# Side-chain edits in a minibinder against the allophycocyanin beta-18 subunit

The surface that the binder covers on the bacterial allophycocyanin beta-18 subunit apoprotein is mostly helical. It comprises the N-terminal helices, a short loop between them and part of a helix from further along the chain, and it mixes aliphatic and aromatic patches with charged side chains. The binder has 84 residues and three helices.

Target sequence: MQDKLTSVAKNCDLTGSSLNREVVETLKEFLADGEKRVQVAGVIGSNAAEIVKTAVSLLFQEYPELVSPGGNAYTTRRYNMYVRDMNYFLRYCSYAIVAGDASVLDERLLAGLRDTFNSLGIPLGPTARSIQLMKNIVKEKLVTAGMTNITFVDEPFDYVVREISETEI

Starting binder sequence: MDLKFQKKYAKDLAFNPFNPGGLPKMALSIIKGIVRTLESLEEYVDADDEELVKEFKKMLRNHQELVEFYEEQIEKAEEEAAKQ

This is the structural model for those sequences.
Amino acid sequence: MQDKLTSVAKNCDLTGSSLNREVVETLKEFLADGEKRVQVAGVIGSNAAEIVKTAVSLLFQEYPELVSPGGNAYTTRRYNMYVRDMNYFLRYCSYAIVAGDASVLDERLLAGLRDTFNSLGIPLGPTARSIQLMKNIVKEKLVTAGMTNITFVDEPFDYVVREISETEI
Amino acid sequence: MDLKFQKKYAKDLAFNPFNPGGLPKMALSIIKGIVRTLESLEEYVDADDEELVKEFKKMLRNHQELVEFYEEQIEKAEEEAAKQ
Repeated sequence: MQDKLTSVAKNCDLTGSSLNREVVETLKEFLADGEKRVQVAGVIGSNAAEIVKTAVSLLFQEYPELVSPGGNAYTTRRYNMYVRDMNYFLRYCSYAIVAGDASVLDERLLAGLRDTFNSLGIPLGPTARSIQLMKNIVKEKLVTAGMTNITFVDEPFDYVVREISETEI
Repeated sequence: MDLKFQKKYAKDLAFNPFNPGGLPKMALSIIKGIVRTLESLEEYVDADDEELVKEFKKMLRNHQELVEFYEEQIEKAEEEAAKQ
């Protein structure tokens, strides 16, 4: 975002030209995209409890064995860990949306997550699915809020799913 | 930019307990970056186009006001958290 705006200033310095109306209108469109990222984070934050609750319900409908005797989410403690982890994922995906760069997730989320999940025996398949479910619910909330051109929202969720799926130990 | 709409989301980000830590400050940092870029570009706006100059200044002022509102909401939210 800022890199593209900085290059406009560099071009004006190099050519001695001014910002005309066409360039300023292009700049407005670019800034509106940045502002939209912050708005998306606000919608996610305002609906976070509902997003997670809905995603948890759908996940356990798809993986009923997880909440059956012997399942990884059977105890109240384990169940609450899934809810906590989904909130964690949703929070960090919001971070990446605002940053405009999914790679911020490598340091803050992914570096410790794979080790922790492997040590606790947490199944990665259902984890990846929960992230996909949250993505879909987020997009529904954004459409309901009247937002358009929201495909950029996919990137951090898809990134986490790919990283979890590709780096099993 | 709809400043009223943006202020609503600034407040939601600052006070939502789901967003502990750095998310509201990261959003503030992004808006601050927009302000710095607009400030650096202002001198290049075509001075002969008076309406364009006015539009650019209004855009800059709206983002400056949004930064101030973000800072206010984050400070209030941190004060409330410290009382708990």

All structures and binding effects described here are computed, and would need to be confirmed by experiment. Each variant is made from, and compared with, the best design so far, called the incumbent.

Variant 1. With D49M in place, the binder is predicted to bind the target less readily. Asp49, in the loop before the binder's third helix, forms a salt bridge with target Arg21. The methionine variant cannot be placed reliably on the target, so its contacts are unknown. An acidic, water-compatible side chain plausibly suits this loop beside an arginine better than a hydrophobic one. The starting design remains the incumbent.

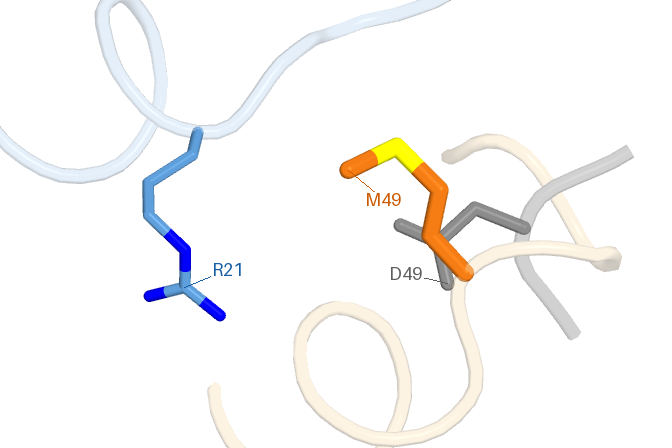
D49M beside target Arg21, with the old side chain in gray, the new one in orange and target residues in blue. In every panel, a dashed line is a polar contact in that particular model; the discussion ignores those that don't recur across predictions.

Variant 2. Together, P20K and G33E seem to enhance predicted affinity. Binder loop residue Pro20 rests against target Arg91, and Lys20 keeps that contact despite bringing two positive charges close. In the second helix, Gly33 only grazes target Gln2, whereas Glu33 lies against it and forms a hydrogen bond. Elsewhere, binder Phe18 gains contact with target Gly45, while the losses include the hydrogen bond from binder Asp12 to target Ser46. The new bond or a less constrained loop could account for the gain, but neither edit is tested alone. Both are carried forward.

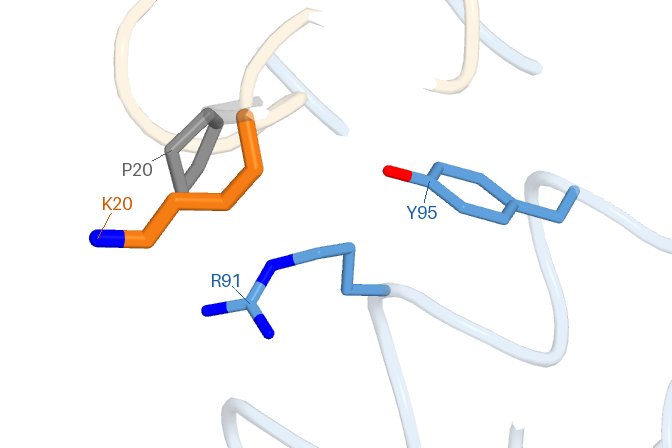
P20K with target Arg91 and Tyr95.

Variant 3. Taken as a pair, L52S and E55V are predicted to leave the binder far less tightly bound than the incumbent. In the binder's third helix, Leu52 lies against target Asn20, Arg21 and Val24, and Glu55 forms salt bridges with target Arg21 and Lys28, although it is also near target Glu25. No dependable bound arrangement emerges for the variant. Serine probably offers too little nonpolar surface, and valine cannot pair with a charge, but their shares of the loss cannot be separated. Neither edit is kept.

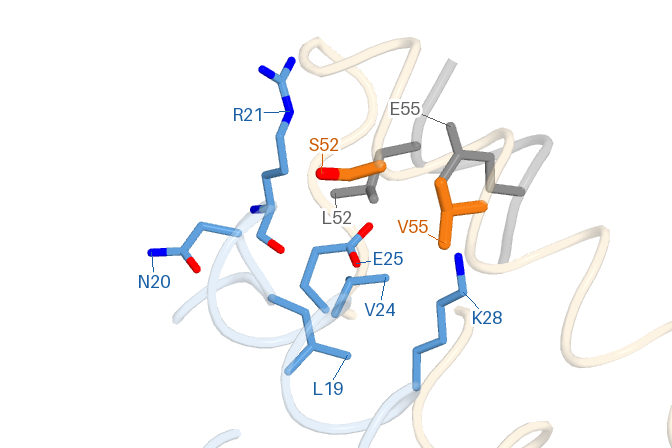
L52S and E55V with target Leu19, Asn20, Arg21, Val24, Glu25 and Lys28.

Variant 4. Applied to this binder, Y9H and N19Y are predicted to be beneficial for binding. His9, in the first helix, contacts target Gln39 just as Tyr9 does. In the following loop, Asn19 offers only a backbone hydrogen bond to target Tyr95. Tyr19 retains that bond, fits against target Ala41, Gly45, Arg91, Ser94 and Tyr95, and hydrogen-bonds to Ser94 and the backbone of Ala41. A ring that spans two target helices and anchors its hydroxyl group is an attractive explanation, although the pairing leaves the credit uncertain. Both edits enter the incumbent.

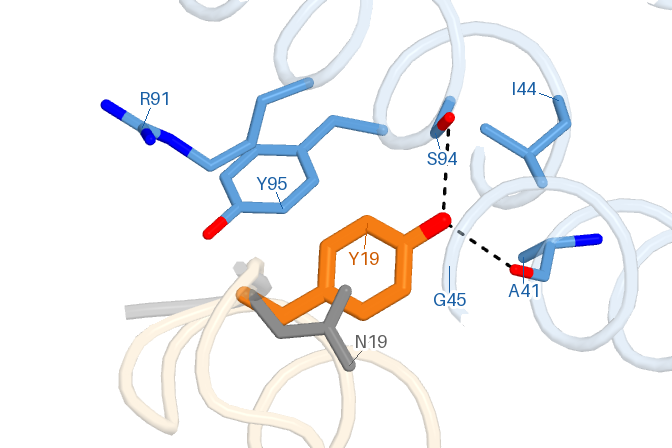
N19Y with target Ala41, Ile44, Gly45, Arg91, Ser94 and Tyr95.

Variant 5. L41W yields a binder that is expected to grip the target about as firmly as the incumbent. Leu41, in the binder's second helix, contacts target Val8, Ala9, Cys12 and Leu19. Tryptophan gives up Cys12, reaches target Leu5 and Leu27, and hydrogen-bonds to the Leu5 backbone. This nonpolar patch apparently has room for a large ring, but the extra contacts bring no net benefit. Leu41 stays.

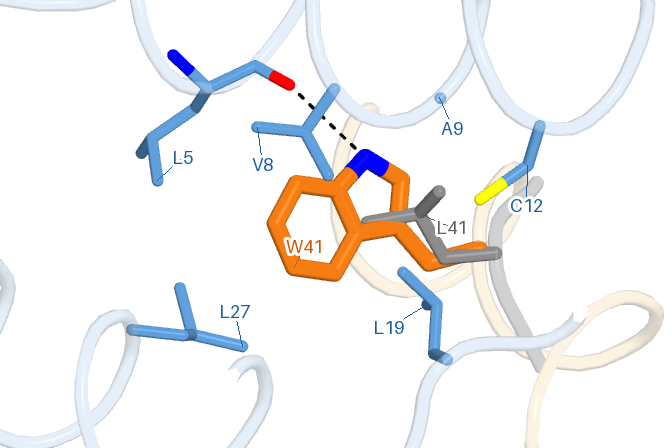
L41W with target Leu5, Val8, Ala9, Cys12, Leu19 and Leu27.

Variant 6. Owing to G22E, the modelled interaction is reinforced. Gly22, early in the binder's second helix, scarcely reaches target Tyr95. Glu22 lies against that tyrosine, hydrogen-bonds to it and forms a salt bridge with target Arg91. The carboxylate may also offset the repulsion between that arginine and binder Lys20. Further away, binder Gln6 and the backbone of binder Met1 gain hydrogen bonds to target Glu35. The edit is carried forward.

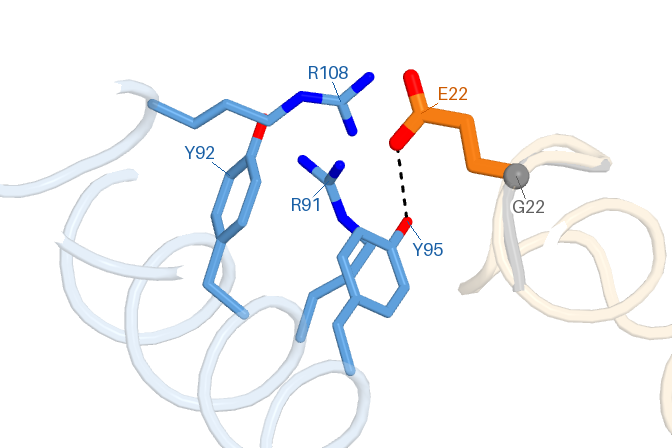
G22E with target Arg91, Tyr92, Tyr95 and Arg108.

Variant 7. Carrying E22D and Y44N, the binder is predicted to bind the target much as before. The shorter Asp22 keeps the contact and hydrogen bond with target Tyr95 but loses the salt bridge to target Arg91. At the far end of the second helix, Tyr44 covers target Cys12, Asp13 and Leu19 and hydrogen-bonds to Asp13. Asn44 preserves only the backbone-to-backbone hydrogen bond with Leu19. The contacts do not explain why these losses cost so little, though the surviving bonds may be the more important ones. The incumbent stands.

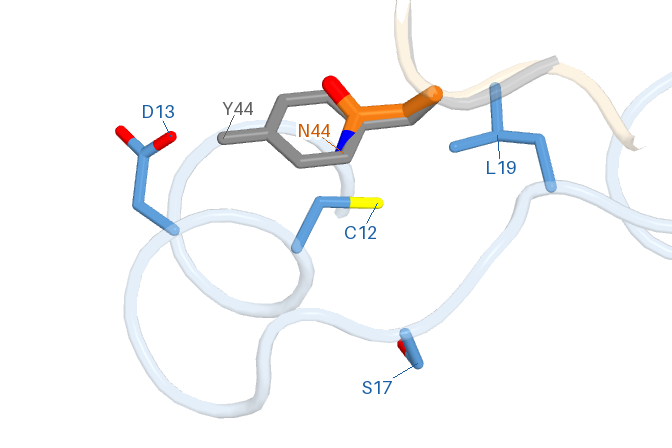
Y44N with target Cys12, Asp13, Ser17 and Leu19.

Variant 8. L13N, F18Q and Y19D together seem to diminish predicted affinity sharply. In the first helix, replacing Leu13 with asparagine moves the contact from target Ala41 to Gly45. In the loop, Phe18 lies against target Ala48, Leu90 and Arg91, whereas Gln18 merely brushes target Asn87. Asp19 still meets target Arg91 and Tyr95 but lacks the tyrosine's hydrogen bonds to Ala41, Gly45 and Ser94. Replacing three bulky side chains with smaller, more polar ones probably strips away much of the buried surface here, though no single edit can be blamed. All three are discarded.

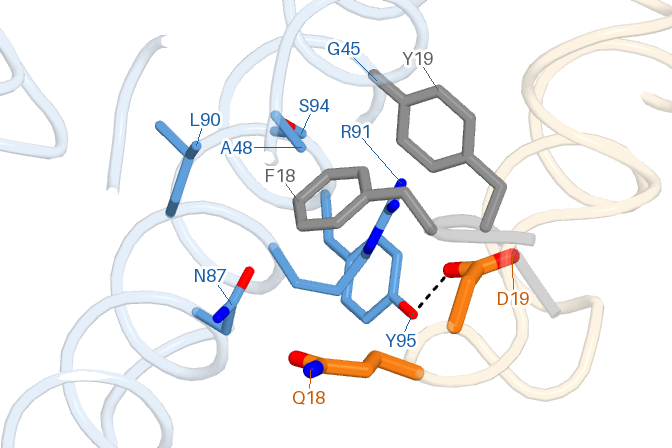
Y19D and F18Q with target Gly45, Ala48, Asn87, Leu90, Arg91, Ser94 and Tyr95.

Variant 9. Taken alone, the H9Y variant may well bind as tightly as the incumbent, according to the prediction. Either ring at this first-helix position rests on target Gln39. Because the edit reverses half of variant 4 without apparent cost, it points to N19Y as the source of that earlier gain. His9 is retained.

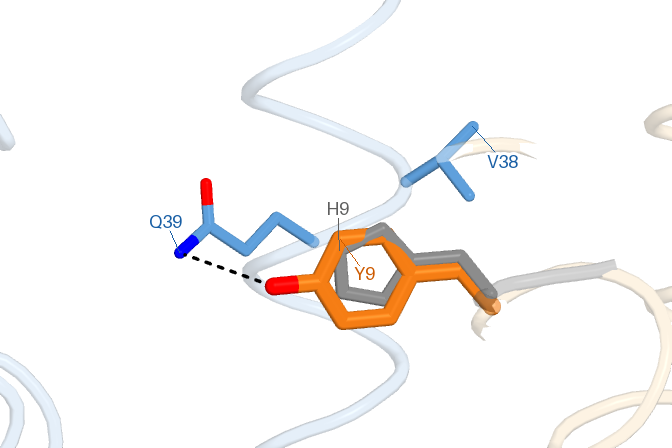
H9Y with target Val38 and Gln39.

Variant 10. Applied together, F5K and H63T are predicted to be neutral for binding. Phe5, in the first helix, has no persistent target contact in the incumbent, and Lys5 only skims target Glu35 and Gln39. In the third helix, His63 lightly touches target Leu31 and Glu35, and Thr63 just reaches Leu31. Both positions appear peripheral, which would explain their tolerance of such different side chains. Neither edit is adopted.

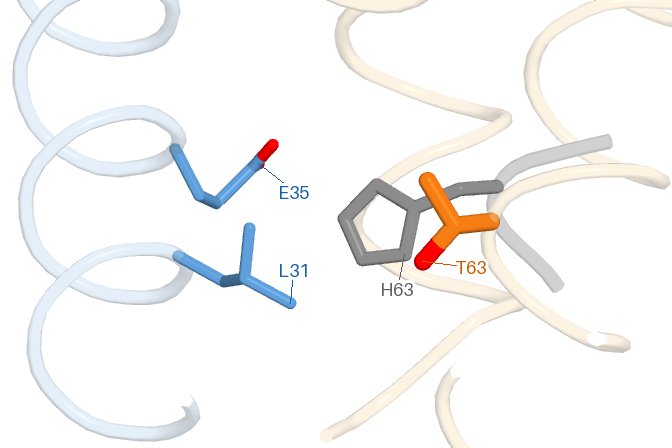
H63T with target Leu31 and Glu35.

Variant 11. H9Y, I31Y and E33G yield a binder whose computed grip is about as firm as the incumbent's. Tyr9 adds a hydrogen bond to the existing contact with target Gln39. In the second helix, Ile31 makes no lasting contact, and Tyr31 only grazes target Glu35 and Val38. Gly33 gives up most of the glutamate's contact with target Gln2. These small changes may cancel, or each may matter little. The incumbent is unchanged.

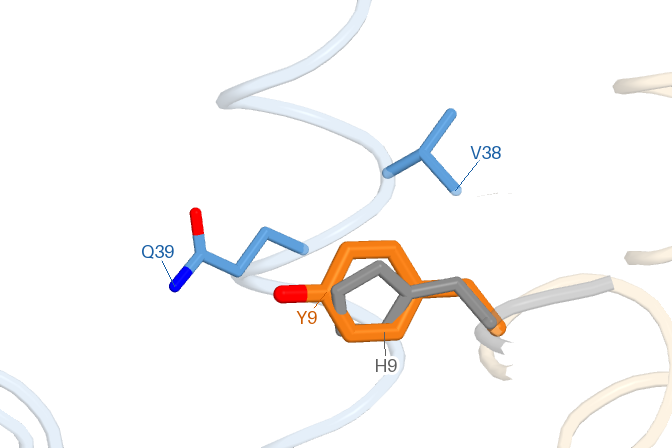
H9Y, one of this variant's edits, with target Val38 and Gln39.

Variant 12. With E33G alone, the modelled interaction is essentially undisturbed. Binder Glu33 lies against target Gln2, which glycine hardly reaches. The side chain thus appears dispensable in this incumbent, which suggests, without proving, that P20K mattered in variant 2. The hydrogen bonds from binder Met1 and Gln6 to target Glu35 also disappear at no evident cost. The edit is not taken up.

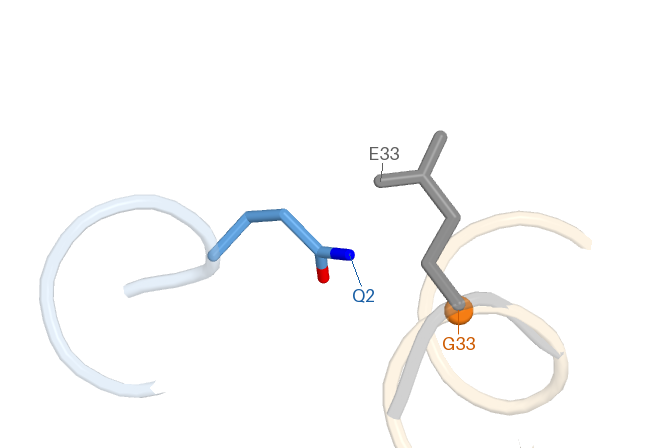
E33G with target Gln2.

Variant 13. Given L41Y, the binder is now predicted to bind the target less readily. Binder Leu41 sits against target Val8, Ala9 and Leu19. Tyr41 keeps these partners, adds target Leu5 and Leu27, and hydrogen-bonds to the backbones of Leu5 and Ala9, while distant bonds to target Glu35 and Arg91 are lost. Neither the local contacts nor size explains the result, since the larger tryptophan is tolerated. One possibility is that burying a hydroxyl group in this nonpolar patch costs more than its hydrogen bonds repay. Leu41 stays.

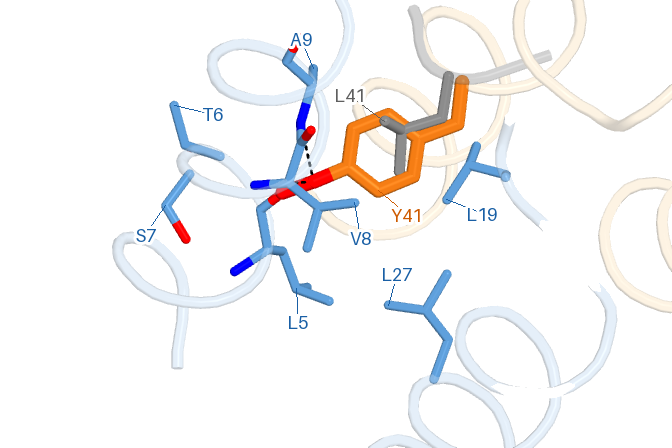
L41Y with target Leu5, Val8, Ala9, Leu19 and Leu27 among the residues drawn.

Variant 14. D49E seems to leave predicted affinity intact. The salt bridge from binder Asp49 to target Arg21 is lost, and Glu49 finds no stable partner. Set beside the unfavorable methionine of variant 1, this suggests that negative charge or polarity in the loop matters more than that particular salt bridge. Asp49 is retained.

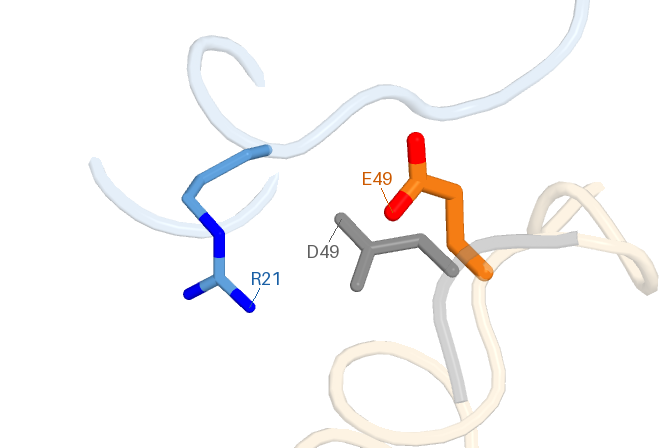
D49E with target Arg21.

Variant 15. On its own, D46F is expected to leave the binder about as tightly bound as the incumbent. Asp46, in the loop after the second helix, makes a backbone-to-backbone hydrogen bond with target Leu19, whereas Phe46 only brushes target Ser18. Meanwhile, target Leu19 loses its packing with binder Tyr44 and gains binder Phe56. Such rearrangements may compensate for the lost bond, but the new ring itself finds little to cover. The edit is dropped.

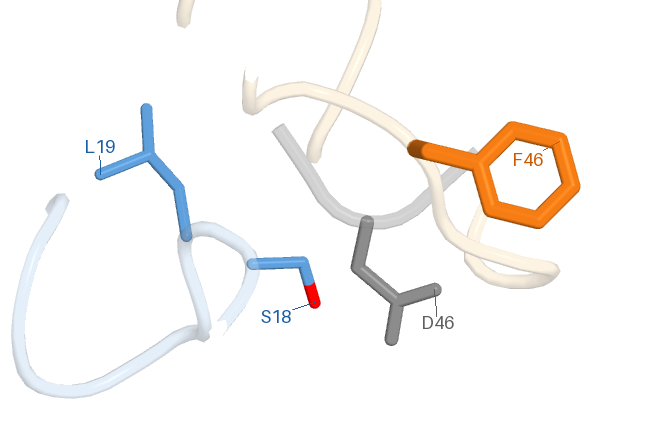
D46F with target Ser18 and Leu19.

Variant 16. Applied to the incumbent, Q6M and E33G are predicted to be neutral for binding. Gln6, in the binder's first helix, touches target Glu35 and hydrogen-bonds to it. Met6 loses the bond, keeps the contact and extends to target Val38, plausibly an even trade of polar for nonpolar interaction. Gly33 again leaves only slight contact with target Gln2. Neither edit is kept.

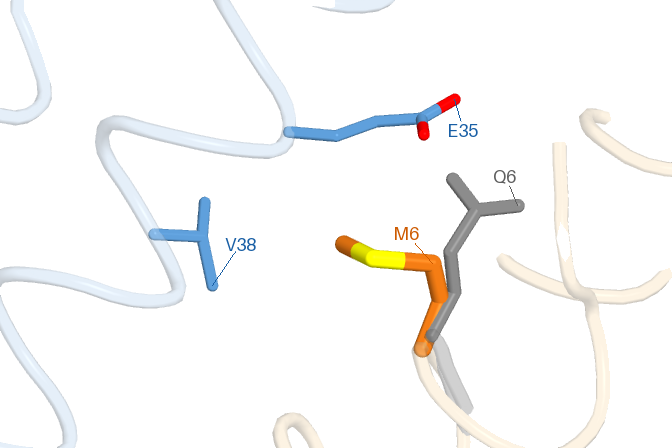
Q6M with target Glu35 and Val38.

Variant 17. A27I, E33G and S40R yield a binder that is predicted to grip the target more firmly than the incumbent. All three lie in the second helix. Ala27 has no consistent contact in the incumbent, whereas Ile27 reaches target Val38 and Val98, matching a branched aliphatic side chain to two others. Gly33 replaces side-chain contact with a backbone hydrogen bond to target Gln2. Ser40 scarcely meets target Ala9, but Arg40 lies against it and forms a salt bridge with target Asp13. Since E33G alone is neutral, the gain probably comes from Ile27, Arg40 or both. All three edits are kept.

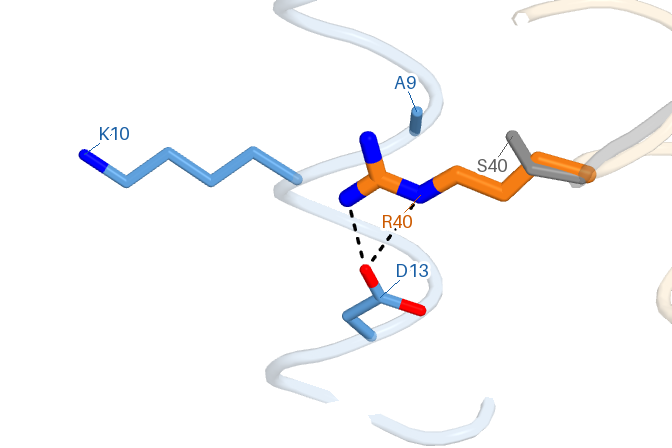
S40R with target Ala9, Lys10 and Asp13.

Variant 17 is the best design overall and is predicted to bind far better than the starting design. It carries Y9H, N19Y, P20K, G22E, A27I and S40R, with position 33 back at its original glycine.

Final binder sequence: MDLKFQKKHAKDLAFNPFYKGELPKMILSIIKGIVRTLERLEEYVDADDEELVKEFKKMLRNHQELVEFYEEQIEKAEEEAAKQ

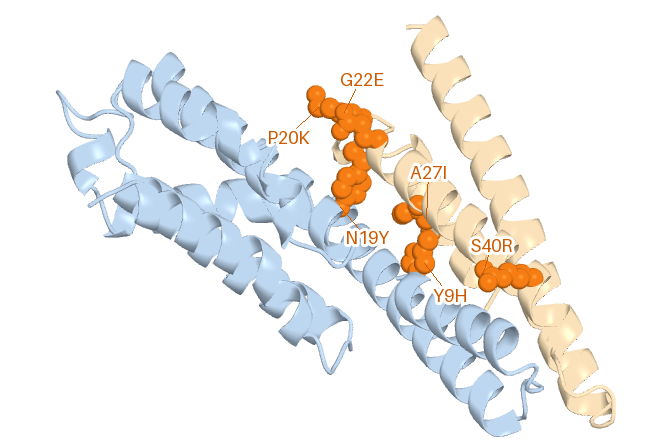
The whole final complex, with the target in pale blue, the binder in pale orange and the side chains that differ from the start as orange spheres.

Against this target, the predictions favor aromatic side chains in the loop after the binder's first helix: Phe18 against target Ala48, Leu90 and Arg91, and Tyr19 bridging target Ala41 and Ser94. Nearby, they favor an acidic residue at binder position 22 that hydrogen-bonds to target Tyr95. Its salt bridge to Arg91 appears optional and is absent from the final model. Along the second helix, nonpolar side chains at binder positions 23, 26, 27, 34 and 41 cover the target's hydrophobic patches, and the best design combines Ile27 with an Arg40 that pairs with target Asp13. Around target Arg21, Val24 and Lys28, the favored arrangement is an acidic residue at binder position 49, leucine at 52 and glutamate at 55.

The predictions disfavor making binder positions 13, 18 and 19 smaller and more polar together, removing Leu52 and Glu55 together, and placing methionine at 49 or tyrosine at 41. The substitutions tried at binder positions 5, 6, 9, 31, 44, 46 and 63 appear to be tolerated, as is glycine at 33. Added contacts do not by themselves improve predicted binding, as both aromatic replacements of Leu41 show.